Scientist: The target is a glucosamine/galactosamine-6-phosphate isomerase domain-containing protein from Bacteroidota: METNNQKNLNPMKITYFDDSSKMSAFASLMVLNELRKKQYLLIAAATGGSPEGLYQMLEKRYQFDPELFEKLRVLKLDEWGGIPMSDPGSCHSYLNEKVLKPLHVSSDRYLAFDSAAPDPAEECRRIQEEIDHTGPIDCCILGLGKNGHIGFNEPASILQSDCHVAKLSAETIDHPLVQAMSQTPSFGMTVGMKGIMQSKKILLLITGSGKQEAIKKLMEKEISTQLPASFLWLHGDVECLIDKTSC

The starting binder is a nanobody, numbered sequentially along its chain: QVQLQESGGGLVQAGGSLRLSCTTSGFTISRYILSWFRQAPGEEREFVGAIRKSEGRTDYADSVKGRFTISRDNAKNTFYLQMNSLKTEDTAVYYCAKGAFLPPNYTESSVTYWGQGTQVTVSS

The two are predicted to dock like this:
């Protein structure tokens, strides 16, 4: 809680690292600091290559201090639609392997879109209602898409505030997780711009190939629905952590 | 539309039993933490007990442990509070509730929706 004497909202803090390992180590210290302040921390967890090193560092910390993670709560940031939860390319399979099992996060501490929901729009409303009552998200872990998307908030003429069914771009479908699937998903489900922007802290992790143009556009500081990550410049507590090898 | 409605409250003598029902609609009850709270006049709402998601593990406040039991019937979209060996201090309005997460320290901060409440009165 801020007092009248603590009023400075800082623009996005940008830090460059020599490699993804150093970026991930720093990201883990930031998450651990928040977890020490609030052991029932609610994180929104992205998948993909960008947060992988962070999750590995948290797993290592768990081995030395498991009680620190005992009350950790995890919200799945997004999920591919129309595939089984057990699909090796699903966001569930990724989070189960890299976060839930290693940190011993039971189903009682995990909130997630169901990839096989028969009514995806209803599933999105369900998740939004839970965020409205249990949020805001304490720490939102994001990667930067090659086209500037965050979660499955794709470039568009308008962006959605609430959790919603997302039409996936060709660049998003080219994701390595999709390559592991038996079929290409045509839609996804995502935490919307409101849930992301209302998060108390945002970690934007940028690593991997193909990010150069999105990074350049982000650094222009122009807010556009055609670059969803650009809205993060409006947030008061964003740590943008960049692996120099992606520049 | 999410709805929770309690029933089964009433007047009972100390040492007696009551079973409360919470009939729900608009959600799949096995996907949530389902809980009971109670509020005596002039008091804050306090946790009574909860049933967890898929495993069905139950947790209870110390004051009711061993006397109260929570169960659920997924086919009927209903969950229950069986209250045995009732005491005059159990007199309260009882509320059913749902939430996505087990509440920290059994506070109501994780509750998404509440029922309207049902009065339980235990006479000496």
């Amino acid at each position: 809680m801020e007092t009248n004497n603590q009023k400075n909202l800082n623009p996005m803090k940008i830090t460059y690292f020599d490699d993804s390992s150093k970026m991930s180590a720093f990201a883990s210290l930031m998450v651990l600091n928040e977890l020490r302040k609030k052991q029932y921390l609610l994180i929104a967890a992205a998948t993909g290559g960008s947060p992988e090193g962070l999750y590995q560092m948290l797993e290592k910390r768990y081995q030395f201090d498991p009680e620190l993670f005992e009350k950790l709560r995890v919200l799945k940031l997004d999920e591919w639609g129309g595939i089984p939860m057990s699909d090796p390319g699903s966001c569930h399979s990724y989070l189960n392997e890299k976060v839930l099992k290693p940190l011993h996060v039971s189903s009682d501490r995990y909130l997630a879109f169901d990839s096989a929901a028969p009514d995806p729009a209803e599933e999105c409303r369900r998740i939004q209602e839970e965020i409205d009552h249990t949020g805001p998200i304490d720490c939102c872990i994001l990667g930067l898409g090659k086209n500037g998307h965050i979660g499955f908030n794709e470039p568009a003429s308008i962006l959605q505030s609430d959790c919603h069914v997302a039409k996936l771009s060709a660049e998003t479908i080219d994701h390595p997780l999709v390559q592991a699937m038996s079929q290409t998903p045509s839609f996804g489900m995502t935490v919307g711009m409101k849930g992301i922007m209302q998060s108390k802290k945002i970690l934007l992790l940028i690593t991997g190939s193909g990010k150069q143009e999105a990074i350049k556009k982000l650094m222009e500081k122009e807010i556009s629905t055609q670059l969803p990550a650009s809205f993060l410049w409006l947030h008061g507590d964003v740590e943008c952590l960049i692996d120099k090898t992606s520049c | 539309q999410v709805q929770l409605q309690e029933s089964g409250g009433g007047l009972v003598q100390a040492g007696g039993s009551l079973r409360l029902s919470c009939t729900t609609s608009g959600f799949t009850i096995s996907r949530y933490i389902l809980s009971w709270f109670r509020q005596a006049p002039g008091e804050e709402r306090e946790f009574v007990g909860a049933i967890r998601k898929s495993e069905g593990r139950t947790d209870y406040a110390d004051s009711v442990k061993g006397r109260f039991t929570i169960s659920r019937d997924n086919a009927k979209n209903t969950f229950y509070l069986q209250m045995n060996s009732l005491k005059t201090e159990d007199t309260a309005v009882y509320y059913c509730a749902k939430g996505a997460f087990l509440p920290p320290n059994y506070t109501e901060s994780s509750v998404t929706y509440w029922g309207q409440g049902t009065q339980v009165t235990v006479s000496s």

Colleague: Every structure and outcome here reflects a computed view of the interface, with nothing measured in a lab.

Scientist: Should the binder's K53S mutant bind worse than the starting design?

Colleague: Yes, it is predicted to be far worse. In CDR2, K53 hydrogen-bonds to the backbone of target S107 and Y110 and rests against D108. Serine is probably too short to bridge them, and the mutant has no reliable placement.

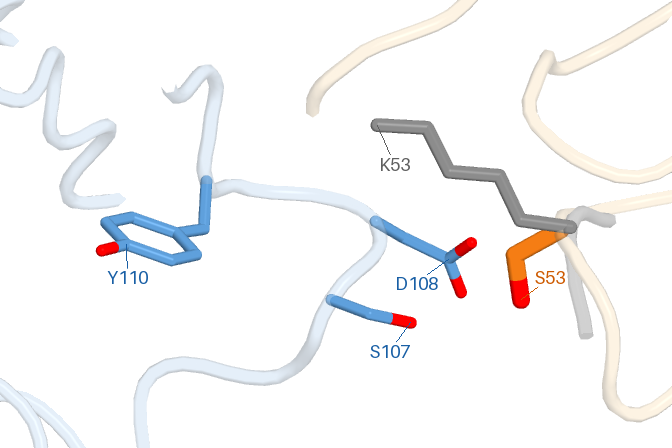
K53S overlaid on the earlier pose, with the old side chain gray, the new one orange, and target S107, D108 and Y110 blue. Each close-up shows one of several predicted models, with close polar atoms joined by dashes; only those that persist from model to model count as bonds in the text.

Scientist: Does R57S make the binder stick better?

Colleague: No, predicted binding stays roughly where it is. Neither side chain at this CDR2 position keeps in contact with the target, so the starting design remains the current lead.

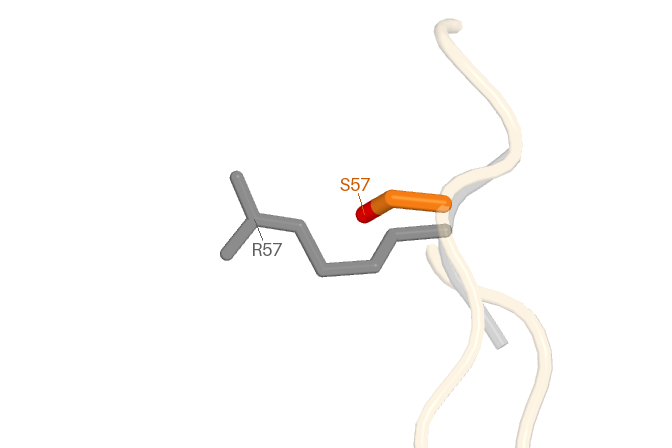
R57S, with no target residue close enough to draw.

Scientist: Would F101W hurt?

Colleague: No, it is expected to have little effect. In CDR3, F101 nestles among target L42, R73, R109, Y110, L111 and T134. Tryptophan keeps those contacts, reaches V74 and hydrogen-bonds to T134. Either ring seems to fit, but the extra contacts bring no clear gain, so F101 stays.

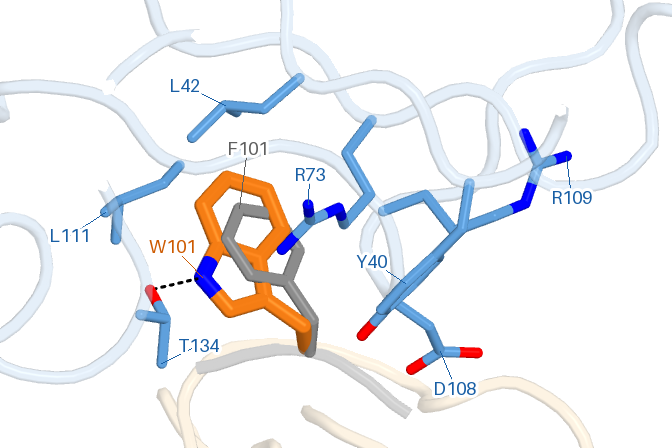
F101W among target Y40, L42, R73, D108, R109, L111 and T134.

Scientist: Should L102H bind worse than the current lead?

Colleague: Yes, far worse in the predictions. Binder L102 makes a backbone-to-backbone hydrogen bond with target D108. Histidine could in principle keep it, yet no convincing complex emerges, so its polar ring may fit poorly here.

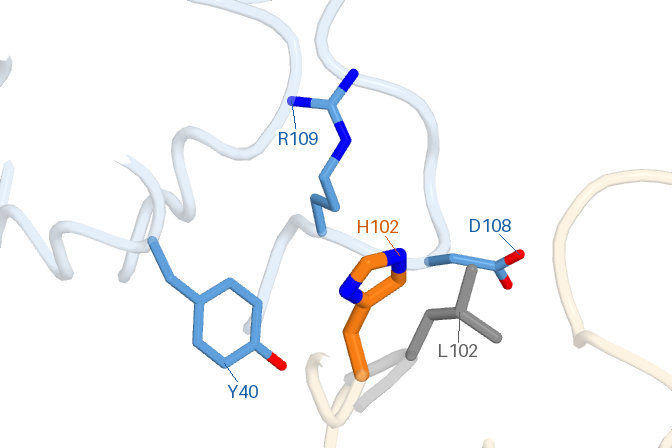
L102H beside target Y40, D108 and R109.

Scientist: Does L102A improve binding?

Colleague: Yes, predicted binding improves, and this becomes the current lead. The backbone bond to target D108 survives, and binder P103 now leans on target Y40. A smaller side chain may let CDR3 settle more comfortably.

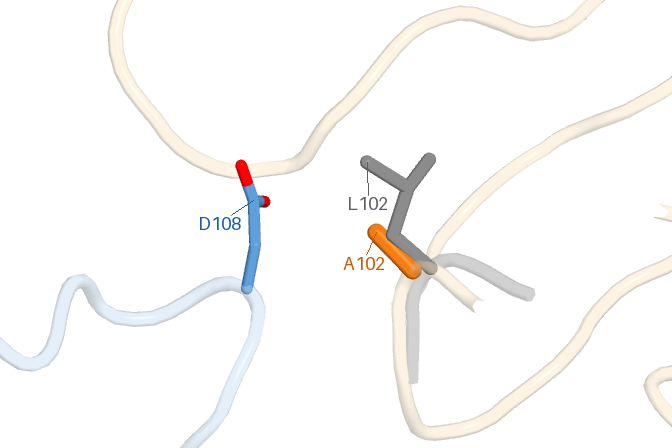
L102A beside target D108.

Scientist: Would R52N hurt how the binder sticks?

Colleague: Yes, it's predicted to hurt badly. In CDR2, R52 lies against target D108, and with asparagine the binder's position becomes uncertain. A long, positive side chain probably suits that acidic neighbor better than a short, neutral one.

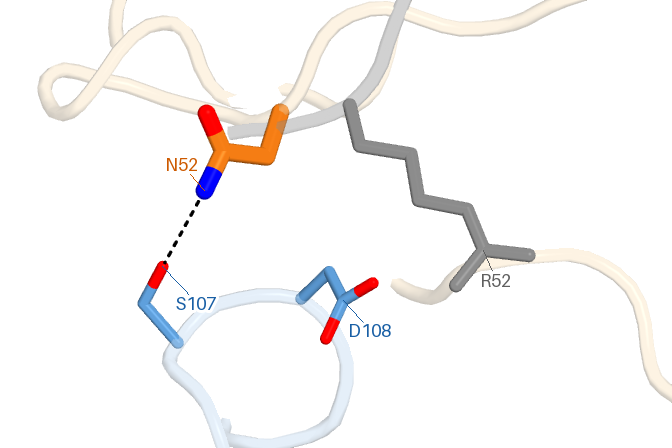
R52N near target S107 and D108.

Scientist: Should we expect weaker binding from S54T?

Colleague: No, it is modelled as about the same. This CDR2 residue trades a hydrogen bond with target D108 for one with S107, while binder R31 gains packing against target R126. Either small hydroxyl side chain seems adequate, and S54 stays.

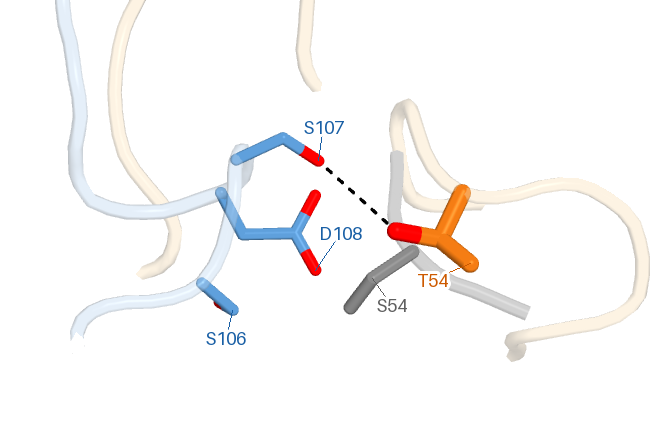
S54T near target S106, S107 and D108.

Scientist: Does F101W together with V111Y make it stick better?

Colleague: No, predicted binding is far worse. Beforehand, F101 occupies its pocket and V111, also in CDR3, only grazes target H133. The mutant finds no dependable pose. The earlier tolerance of tryptophan casts suspicion on the bulky tyrosine, but that lead has L102, so the combination could be responsible.

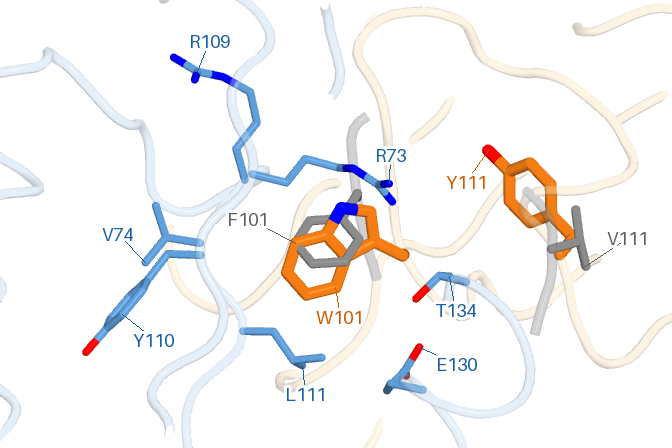
F101W and V111Y with target R73, V74, R109, Y110, L111, E130 and T134.

Scientist: Would R31Y with P104E hurt?

Colleague: No, the pair is predicted to help, and both edits join the current lead. In CDR1, R31 forms a salt bridge with target E123 but sits near the positive R126. Tyrosine instead packs against R126 and hydrogen-bonds to target D114, plausibly relieving repulsion. In CDR3, E104 keeps proline's contact with target Y40 but drops K71. Other contacts shift too, including loss of the salt bridge from binder K98 to target E130. Neither edit can take the credit alone.

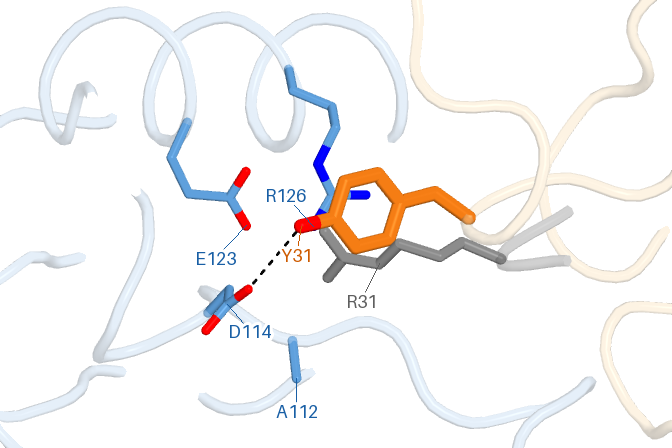
R31Y with target A112, D114, E123 and R126.

Scientist: Should Y31T with K53N bind worse than this lead?

Colleague: Yes, it is computed to be far worse. T31 loses the hydrogen bond to target D114 and only brushes R126. N53 still touches target D108 but gives up its hydrogen bonds to that loop. Both replacements seem to lack reach, though their effects can't be separated.

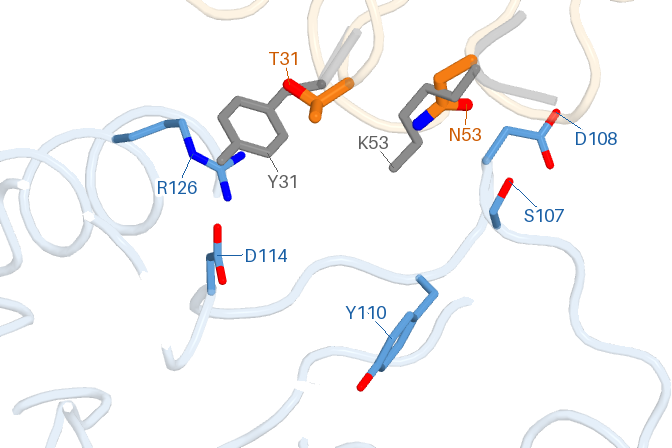
K53N and Y31T with target S107, D108, Y110, D114 and R126.

Scientist: Does F101S with T112Q strengthen binding?

Colleague: No, modelled binding weakens sharply. Serine keeps a backbone hydrogen bond to target E130 but loses the ring's packing against R73, R109, Y110 and L111. Further along CDR3, Q112 still meets target H133 and adds a hydrogen bond to E130. The emptied pocket is a likely cause, although the edits come together.

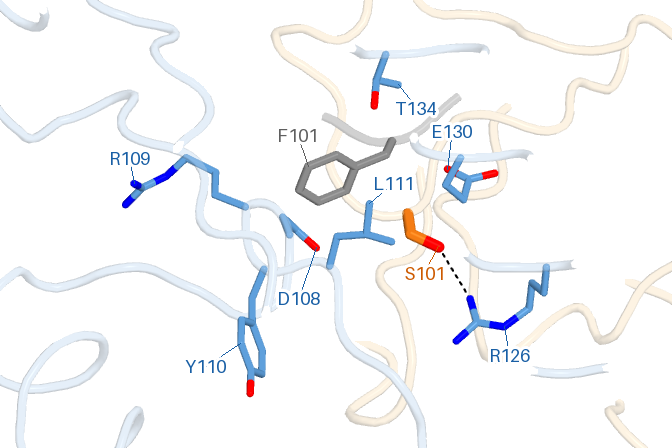
F101S with target D108, R109, Y110, L111, R126, E130 and T134.

Scientist: Would A102F do any harm?

Colleague: Yes, the predicted loss is large. In the current lead, A102 tucks against target R73 and R109, whereas phenylalanine lies against D108 and R109. Taken with histidine and leucine, this suggests that bulk is unwelcome here.

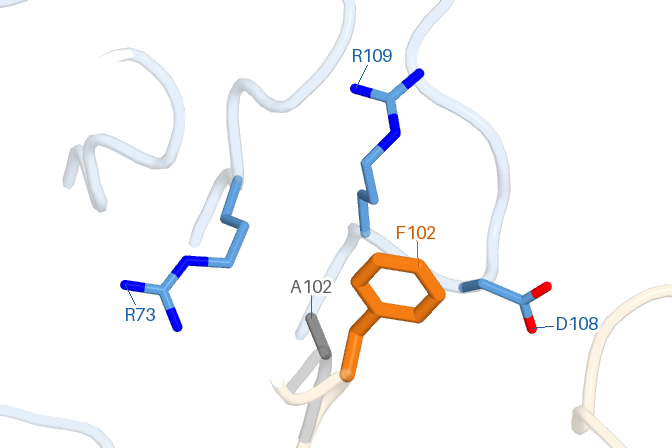
A102F beside target R73, D108 and R109.

Scientist: Should the mutant with K53R and A102G bind worse?

Colleague: Yes, it is predicted to fall below the current lead. R53 keeps the hydrogen bond to the backbone of target S107 but loses the one to Y110. G102 makes a backbone bond with target D108 while giving up alanine's packing against R73 and R109. Either loss could matter, as could glycine's flexibility.

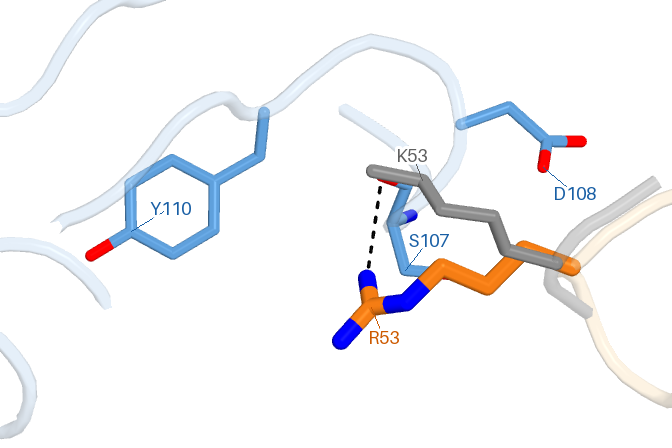
K53R beside target S107, D108 and Y110.

Scientist: Does Y31L with R52N help it stick?

Colleague: No, expected binding is worse. Leucine still rests on target R126 but has no hydroxyl for D114. N52 still touches target D108, now without a complementary charge. Both changes may contribute, and the contacts don't explain why the drop is milder than for R52N alone in the earlier lead.

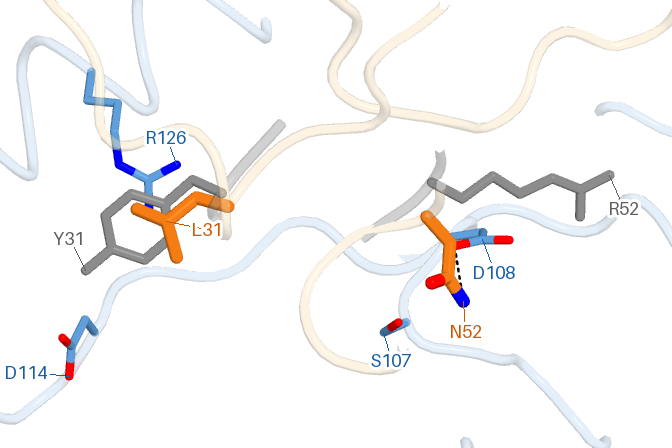
Y31L and R52N with target S107, D108, D114 and R126.

Scientist: Would F101D hurt?

Colleague: Yes, it's predicted to hurt greatly. Aspartate removes the ring that sits against target R73, R109, Y110 and L111, and the binder can no longer be placed reliably. Despite the two arginines, this pocket appears to prefer a broad nonpolar surface to a small acid.

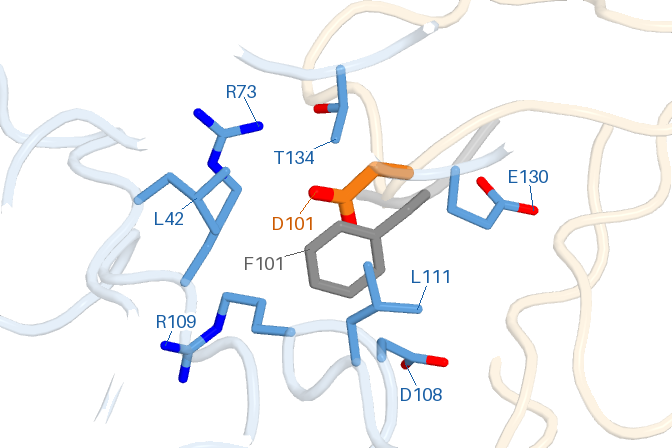
F101D overlaid on the earlier pose, with target L42, R73, D108, R109, L111, E130 and T134.

Scientist: Should G99F bind worse than the current lead?

Colleague: No, it is predicted to bind better, and the edit is kept. In CDR3, G99 only skims target E130, and phenylalanine has no lasting target contact. The gains are in CDR1, where Y31 now packs against target D114 and binder Y32 hydrogen-bonds to target R126 and E130. Meanwhile, binder S54 and A100 lose contacts with target D108 and H133, respectively. The ring may act indirectly by shaping the binder's loops.

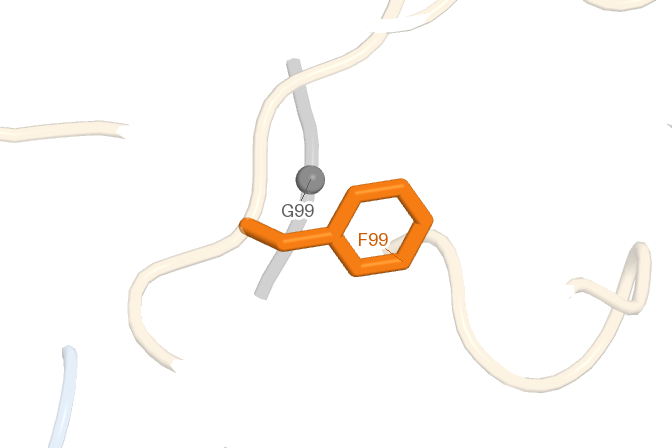
G99F, with no target residue close enough to draw.

Scientist: Which design comes out best overall?

Colleague: The one carrying R31Y, G99F, L102A and P104E. It has a confidently modelled interface and is predicted to bind far better than the start: QVQLQESGGGLVQAGGSLRLSCTTSGFTISYYILSWFRQAPGEEREFVGAIRKSEGRTDYADSVKGRFTISRDNAKNTFYLQMNSLKTEDTAVYYCAKFAFAPENYTESSVTYWGQGTQVTVSS

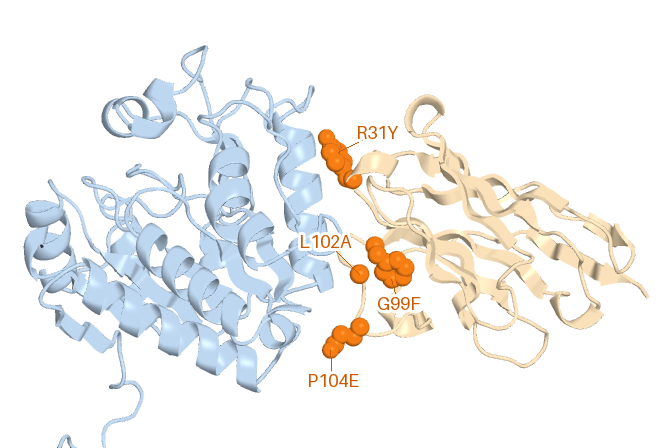
The final complex, with the target pale blue, the binder pale orange and side chains that differ from the start as orange spheres.

Scientist: So what does this target want from a binder?

Colleague: The predictions favor an aromatic ring at binder position 101, filling the pocket around target L42, R73 and L111. They favor long, positive side chains in CDR2, with R52 pairing with target D108 and binder K53 reaching the backbone of target S107 and Y110. Alanine is the best residue tried at binder position 102, where the backbone makes the hydrogen bonds.

Along the target's helix, binder Y31 and Y32 meet R126, K98 pairs with target E130, and Y113 bonds to target E129, although only position 31 is varied among these. Y31 and E104 are favored as a pair, and F99 apparently helps indirectly. The edits at binder positions 54 and 57 matter little.

The predictions argue against shortening binder R52 or K53, putting a ring at 102 or a small polar residue at 101, and combining F101W with V111Y.